The target is an ACT domain-containing protein from Pseudonocardia.

Target sequence: MTAALLPAPTAPDVPEMPDHMSVTVAVTGGLDGVQRVVTLLRGRGYPVRGLTADLADDDTGALGVRLPLTAEEAELLVARLHRLPAVLHATVG

Starting minibinder sequence: SYRKEVILPATTDFDVAVGIIMEEARKAPPKGRGVFTIELDEERGIIRLAITIEPYEELAANN

Backbone model:
């Protein structure tokens, strides 16, 4: 009967960040480069929510990945991506 | 420009969705800038795959 909602509707534990982090990856090798990134994401069990690959008319492209990671987990993913030969660079955001 | 969209159930494995869009990309001869999107829409219970290829002739003005 007494509503427990009275303790501040602004629950401080609610994350202000969205449930997704964005990671941007510059790849070489066109679709093969995209596949290598996807293989890493799958092999490590990353819960990908979205993926956009923008492949220009040569072998270089930009890959955007959205997934529910903490900032620390996203930085670990970036570090793992930099180890791939097909990845020119990767960054959070 | 070439555009294709495929709708899959959200229960589809992400690797399967990637395989589908990669196969579509390989079938289309490279003749422009390709943008490929896989998006999970949990509210609608779907995965949306989209491919857009903009021909180089339309892009030439950008170079």
């Amino acid at each position: 009967m007494t509503a427990a909602l009275l303790p501040a509707p602004t629950a401080p534990d609610v994350p202000e960040m969205p449930d997704h982090m964005s990671v941007t990856v510059a790849v070489t090798g066109g679709l093969d480069g995209v596949q290598r990134v996807v293989t890493l994401l799958r092999g490590r069990g990353y819960p990908v929510r979205g993926l956009t690959a923008d492949l220009a008319d040569d072998d270089t492209g930009a890959l955007g990945v959205r997934l529910p990671l903490t900032a620390e987990e996203a930085e670990l993913l970036v570090a793992r991506l930099h180890r791939l030969p097909a990845v020119l660079h990767a960054t959070v955001g | 420009s070439y555009r294709k969209e495929v709708i899959l159930p959200a229960t589809t494995d992400f690797d399967v969705a990637v395989g589908i869009i990669m196969e579509e990309a390989r079938k289309a001869p490279p003749k422009g800038r390709g943008v490929f999107t896989i998006e999970l829409d949990e509210e609608r219970g779907i995965i949306r795959l989209a491919i857009t290829i903009e021909p180089y002739e339309e892009l030439a003005a950008n170079n």

All structures here, and every gain, loss or lack of change in binding, were computed rather than measured.

The first design combined the binder substitutions D13E+I38T+L40F. Loop residue D13 had formed a salt bridge with target R42. In strand 2, I38 and L40 had made backbone hydrogen bonds with target L51 and R49, respectively, and L40 also lay against R49. In this variant, predicted recognition of the target was poorer, so the starting sequence remained the incumbent, the best design so far. No reliable binding pose emerged, and no single substitution could be blamed.

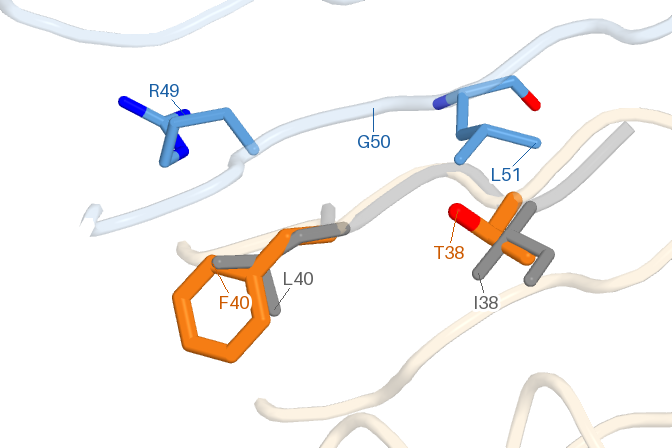
I38T and L40F laid onto the earlier pose near target R49, G50 and L51, with old side chains gray, new ones orange and target residues blue. These views use one predicted model apiece and draw its polar contacts as dashes; the description keeps to bonds found in a majority of the models.

E42F replaced a loop glutamate that had rested against target R49 and formed a salt bridge with it. The substitution left a weaker predicted binder and was dropped. The complex could not be modelled with confidence, but losing the charge pair was a plausible cause.

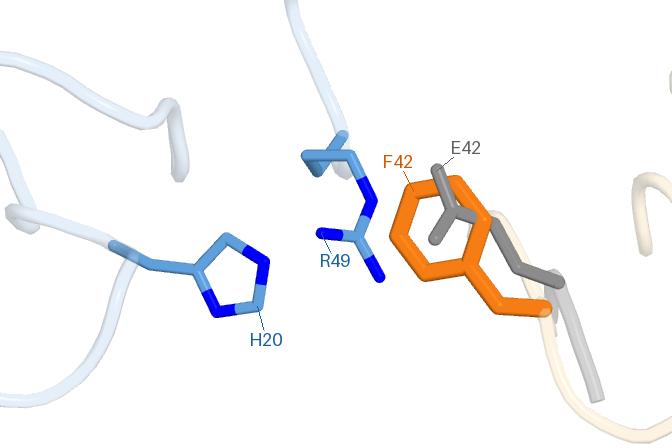
E42F laid onto the earlier pose near target H20 and R49.

L40W enlarged the strand 2 residue lying against target R49. Under L40W, computed affinity did not move appreciably, and the incumbent stayed, as it did after any tie. Tryptophan kept both the packing and the backbone hydrogen bond, suggesting room for a large ring.

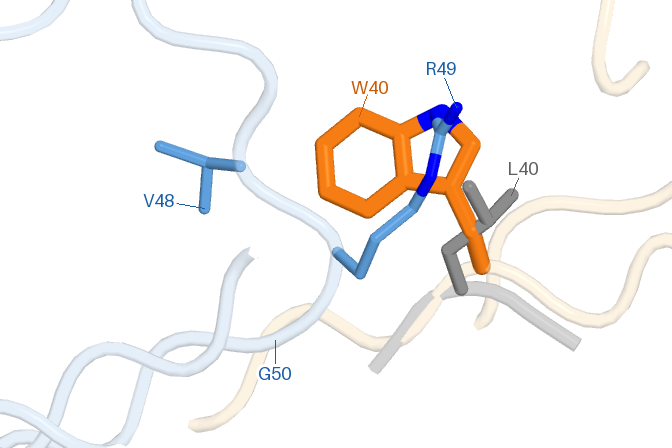
L40W beside target V48, R49 and G50.

Y56R changed a helix 2 tyrosine that had leaned on target D57 and hydrogen-bonded to its backbone. As a result, predicted affinity was neither gained nor lost. Arginine only grazed target A56 and D57, so the tyrosine's contacts probably contributed little.

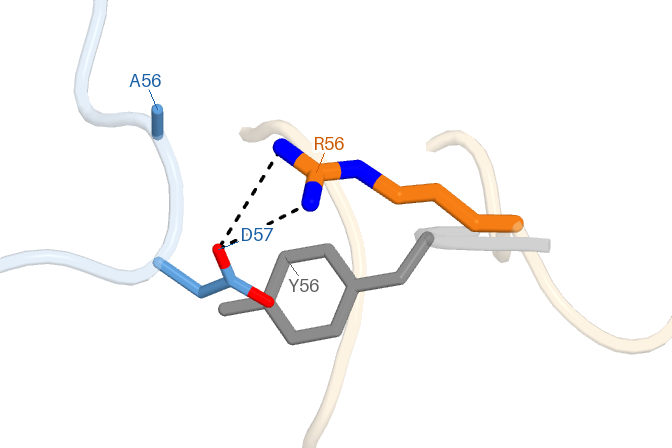
Y56R near target A56 and D57.

E42D shortened the acidic loop residue paired with target R49. In this variant, modelled recognition was intact. Aspartate gave up the packing but kept the salt bridge. Together with E42F, this suggested that charge mattered more here than bulk.

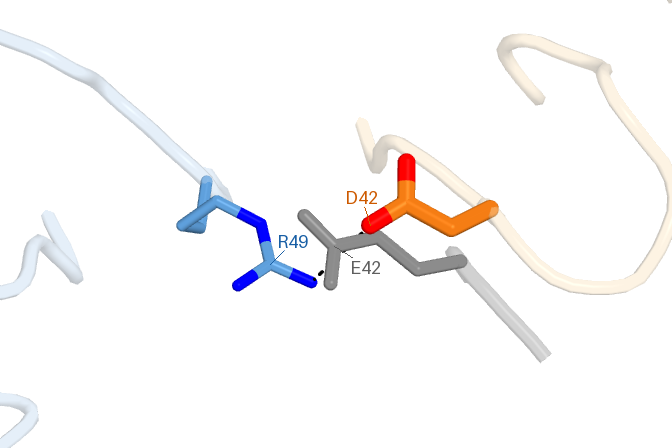
E42D beside target R49.

G34T added a side chain in strand 2, where glycine had made a backbone hydrogen bond with target L55. It left the design a far stronger predicted binder and the new incumbent. That bond persisted, and binder T37 now met target T52. The contacts hardly explained so large an effect, but swapping flexible glycine for β-branched threonine may have steadied the strand that pairs with the target.

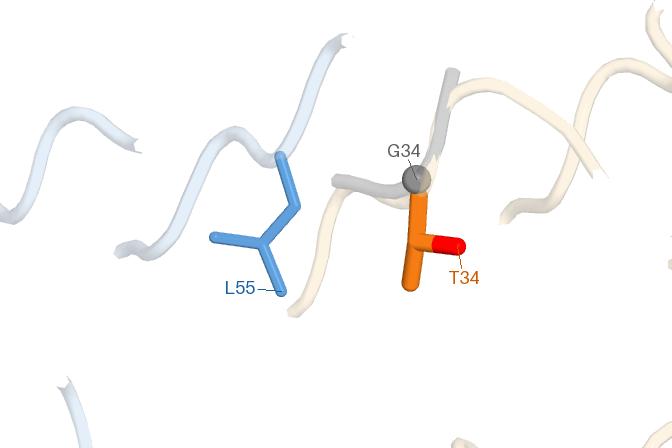
G34T beside target L55.

D15F, made on that background, replaced a helix 1 aspartate that had touched target R42 and formed a salt bridge with it. Under D15F, computed affinity moved sharply upward, and the substitution was carried forward. Phenylalanine nestled among target V38, L41, R42 and V48. Binder F14 gained contact with target R49 and G50, while binder M22 lost target L31. Covering this largely nonpolar patch was probably worth more than the salt bridge.

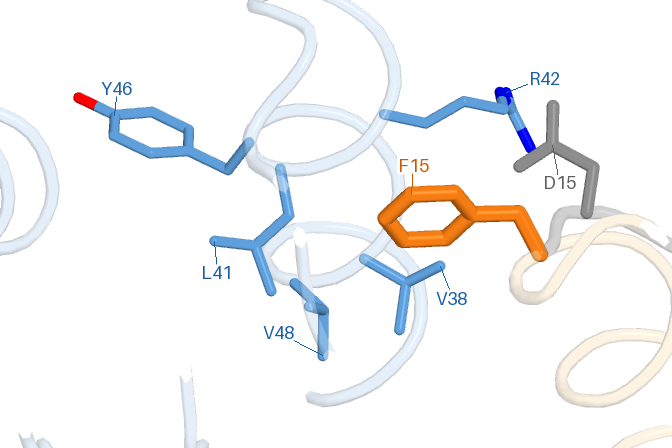
D15F among target V38, L41, R42, Y46 and V48.

V6M altered a strand 1 residue with no consistent target contact. Predicted affinity was neither gained nor lost. Methionine also made no lasting contact, which likely explained the tie.

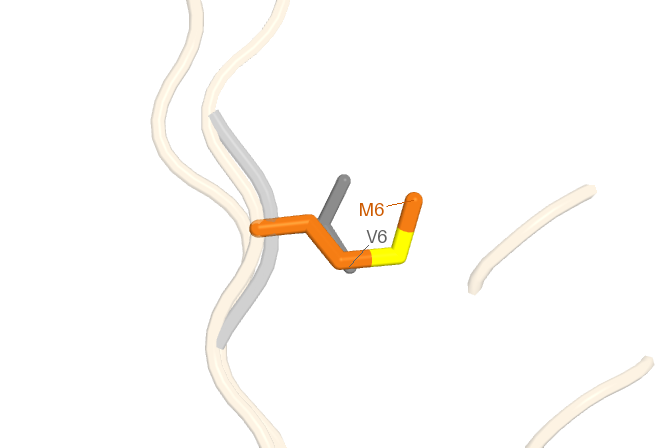
V6M, with no target residue near enough to draw.

G32T+I38V+E54T came next. In strand 2, G32 had brushed target L55, while I38 lay against target L51 and shared a backbone hydrogen bond with it. E54, in strand 3, had no regular target partner. Predicted recognition was better, and this design became the incumbent. V38 kept only the backbone bond, T32 still brushed target L55, and T54 stayed unengaged. Elsewhere, binder M22 regained target L31, T34 settled against target L55, and Y56 hydrogen-bonded to the backbone of target A56. The overall fit may have improved, though no substitution could be credited alone.

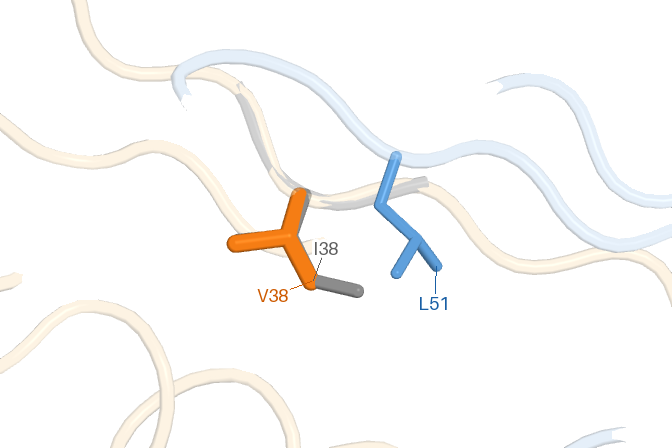
I38V beside target L51.

I7E+T34V+V35T changed I7, in strand 1 and without a stable target contact, along with strand 2 residues lying on target L55 and D54, respectively. The set left an equally good predicted binder. E7 found no partner, and the other two preserved their contacts. Valine, like threonine, is β-branched, which fitted the idea that binder position 34 worked through strand shape and needed no hydroxyl.

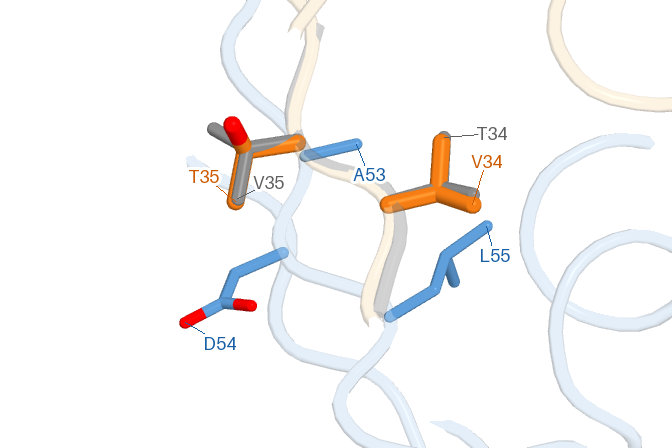
T34V and V35T along target A53, D54 and L55.

R33G removed a strand 2 side chain that had formed a salt bridge with target D54 and rested on target A56. Under R33G, computed affinity held about steady. Glycine only skimmed target L55 and A56, and the newly gained T34 packing and Y56 hydrogen bond disappeared from the binder. These contacts therefore seemed dispensable.

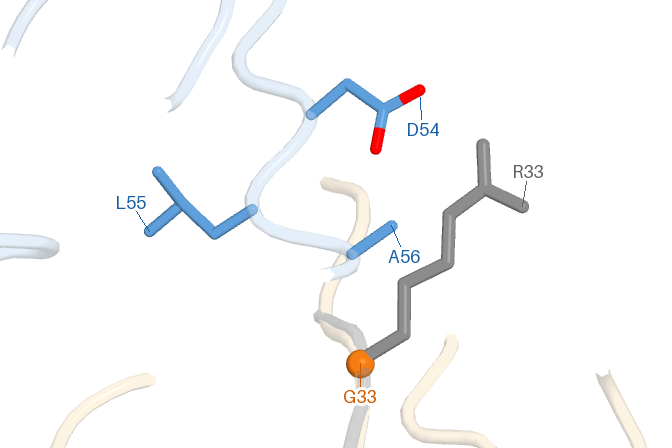
R33G near target D54, L55 and A56.

V35E put an acid in strand 2 where valine had rested on target D54. Predicted affinity was neither gained nor lost as a result. Glutamate kept the contact despite bringing like charges together, perhaps because solvent softened the repulsion.

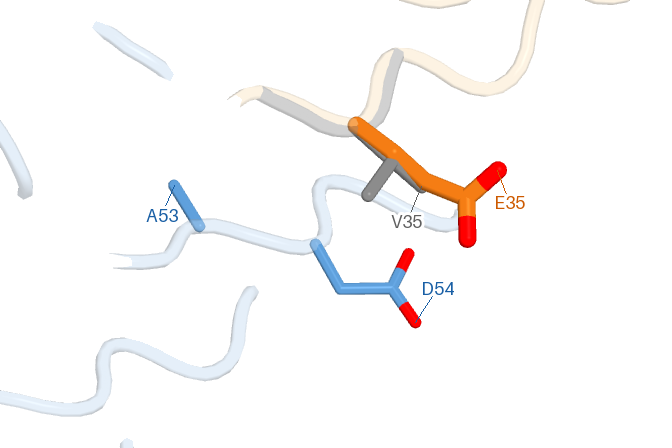
V35E near target A53 and D54.

R33S again replaced the arginine that engaged target D54 and A56. In this variant, modelled recognition was intact. Serine still touched target A56, but the salt bridge and binder Y56's hydrogen bond were lost. As with glycine, neither appeared necessary.

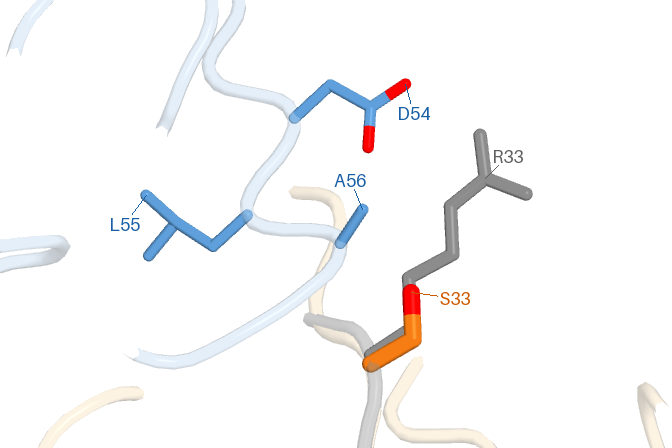
R33S near target D54, L55 and A56.

V35T, now alone, exchanged the valine on target D54 for a polar residue of similar shape. It left the binder equally good in the prediction. Threonine maintained the contact, and the position seemed largely indifferent to polarity.

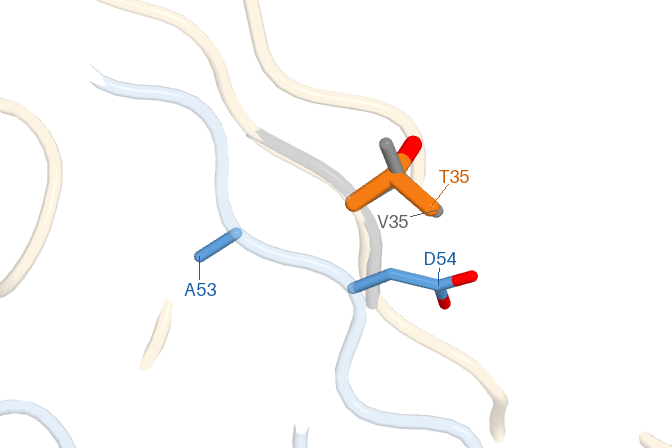
V35T near target A53 and D54.

R26Y changed a helix 1 arginine that lay against target L31. Under R26Y, expected affinity stayed level. Tyrosine retained that contact and added a hydrogen bond to target D32. Such a bond may gain little when it merely replaces bonds to water.

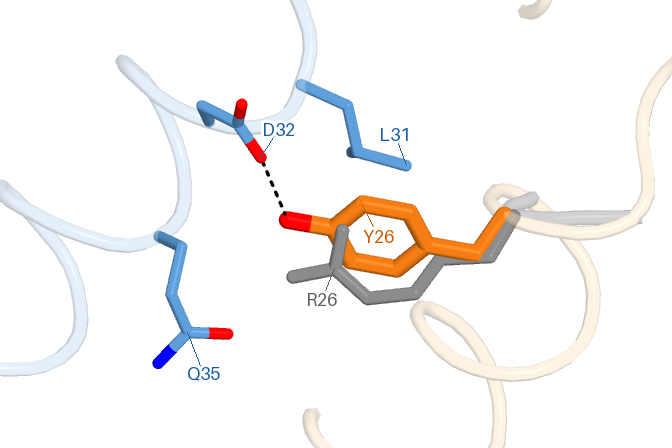
R26Y near target L31, D32 and Q35.

F15L trimmed the helix 1 residue seated among target V38, L41, R42 and V48. It brought neither gain nor loss of computed affinity. Leucine held all of these but V38 and added a backbone hydrogen bond to target R42, while binder V18 took over from F14 against target L51. Nonpolar character, more than an aromatic ring, appeared to be what suited this patch.

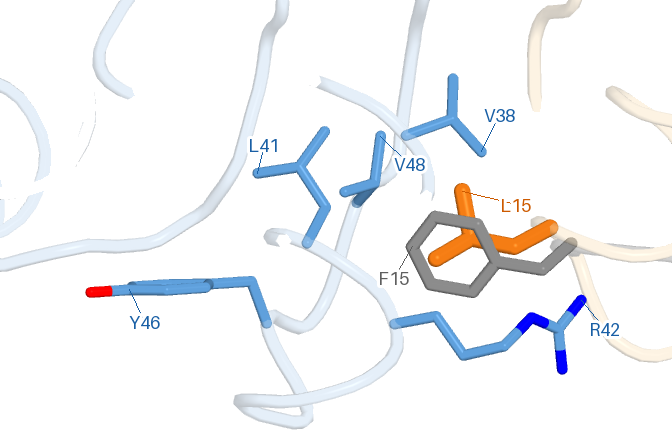
F15L among target V38, L41, R42, Y46 and V48.

F14P+T32S+T37S altered helix 1, where F14 had covered target V48 through L51, and strand 2, where T32 had grazed target L55 and T37 had met target T52. Predicted recognition was intact. P14 scarcely reached target V48, S32 skimmed target L55 and A56, and S37 stayed on target T52. The contacts did not explain why losing so much aromatic packing was tolerated.

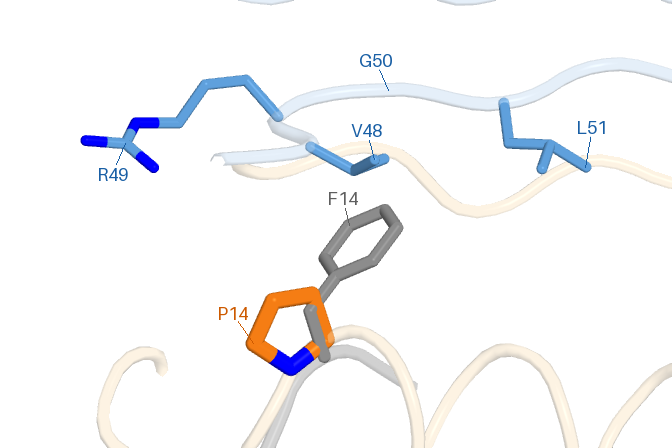
F14P near target V48, R49, G50 and L51.

V6M+T12V+T32S changed two residues without persistent target contacts, in strand 1 and a loop, plus the threonine grazing target L55. The combination left an equally good predicted binder. M6 and V12 remained unengaged, S32 lightly touched target L55 and A56, and binder V18 picked up target L51. The substituted positions were probably too peripheral to matter much.

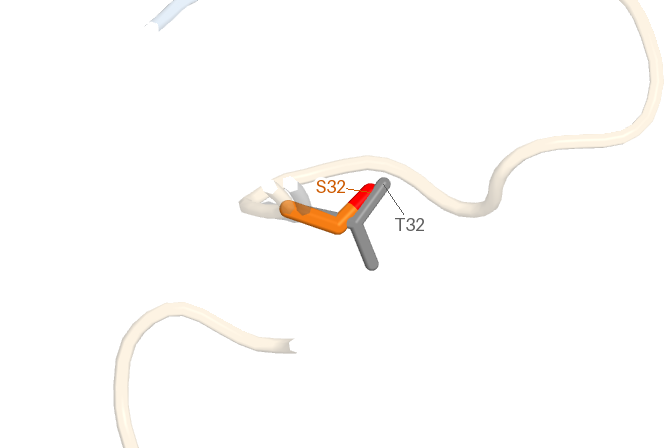
T32S, with no target residue near enough to draw.

T37S alone removed a methyl group from the strand 2 residue on target T52. Under T37S, computed affinity did not shift noticeably. Serine kept the contact, so the methyl seemed unnecessary.

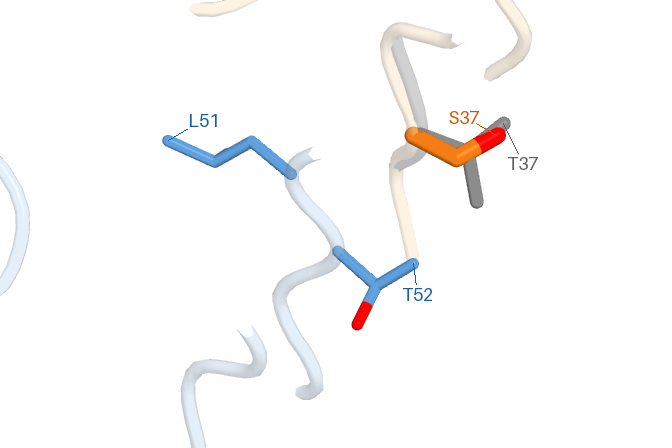
T37S beside target L51 and T52.

The best design overall was the incumbent carrying D15F+G32T+G34T+I38V+E54T. It had a confidently modelled interface and was predicted to bind far better than the start.

Final sequence: SYRKEVILPATTDFFVAVGIIMEEARKAPPKTRTVFTVELDEERGIIRLAITITPYEELAANN

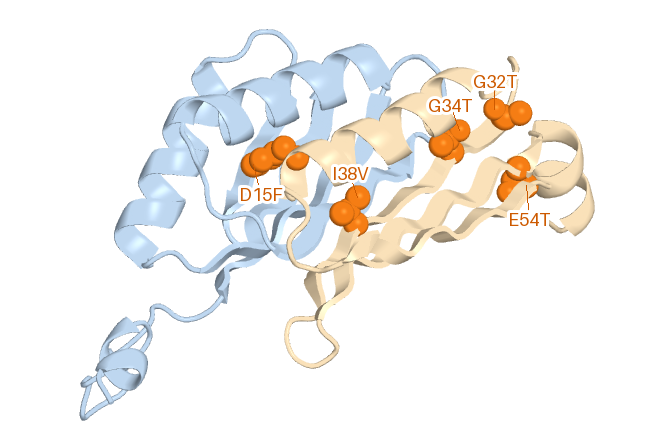
The whole final complex, with the target pale blue, the binder pale orange and side chains that differ from the start as orange spheres.

The predictions favored a binder that held this target with both a strand and a helix. Binder positions 34, 36, 38 and 40 paired through the backbone with target L55, A53, L51 and R49, and position 34 did best with β-branched threonine or valine. On helix 1, position 15 called for a nonpolar side chain, phenylalanine or leucine, against target L41, R42 and V48. Binder V18, M22, A25 and F36 extended the nonpolar contact toward target V38 and L31, though they were never varied. G32T+I38V+E54T was favored as a set.

Binder positions 26, 33, 35, 37 and 56 accepted the replacements tried, and extra polar contacts there offered no clear predicted benefit. An acid at binder position 42 was preferred over phenylalanine in the starting design, although its salt bridge was not among the final contacts. Besides that phenylalanine, the predictions argued against glycine at 34, aspartate at 15 and the combination D13E+I38T+L40F.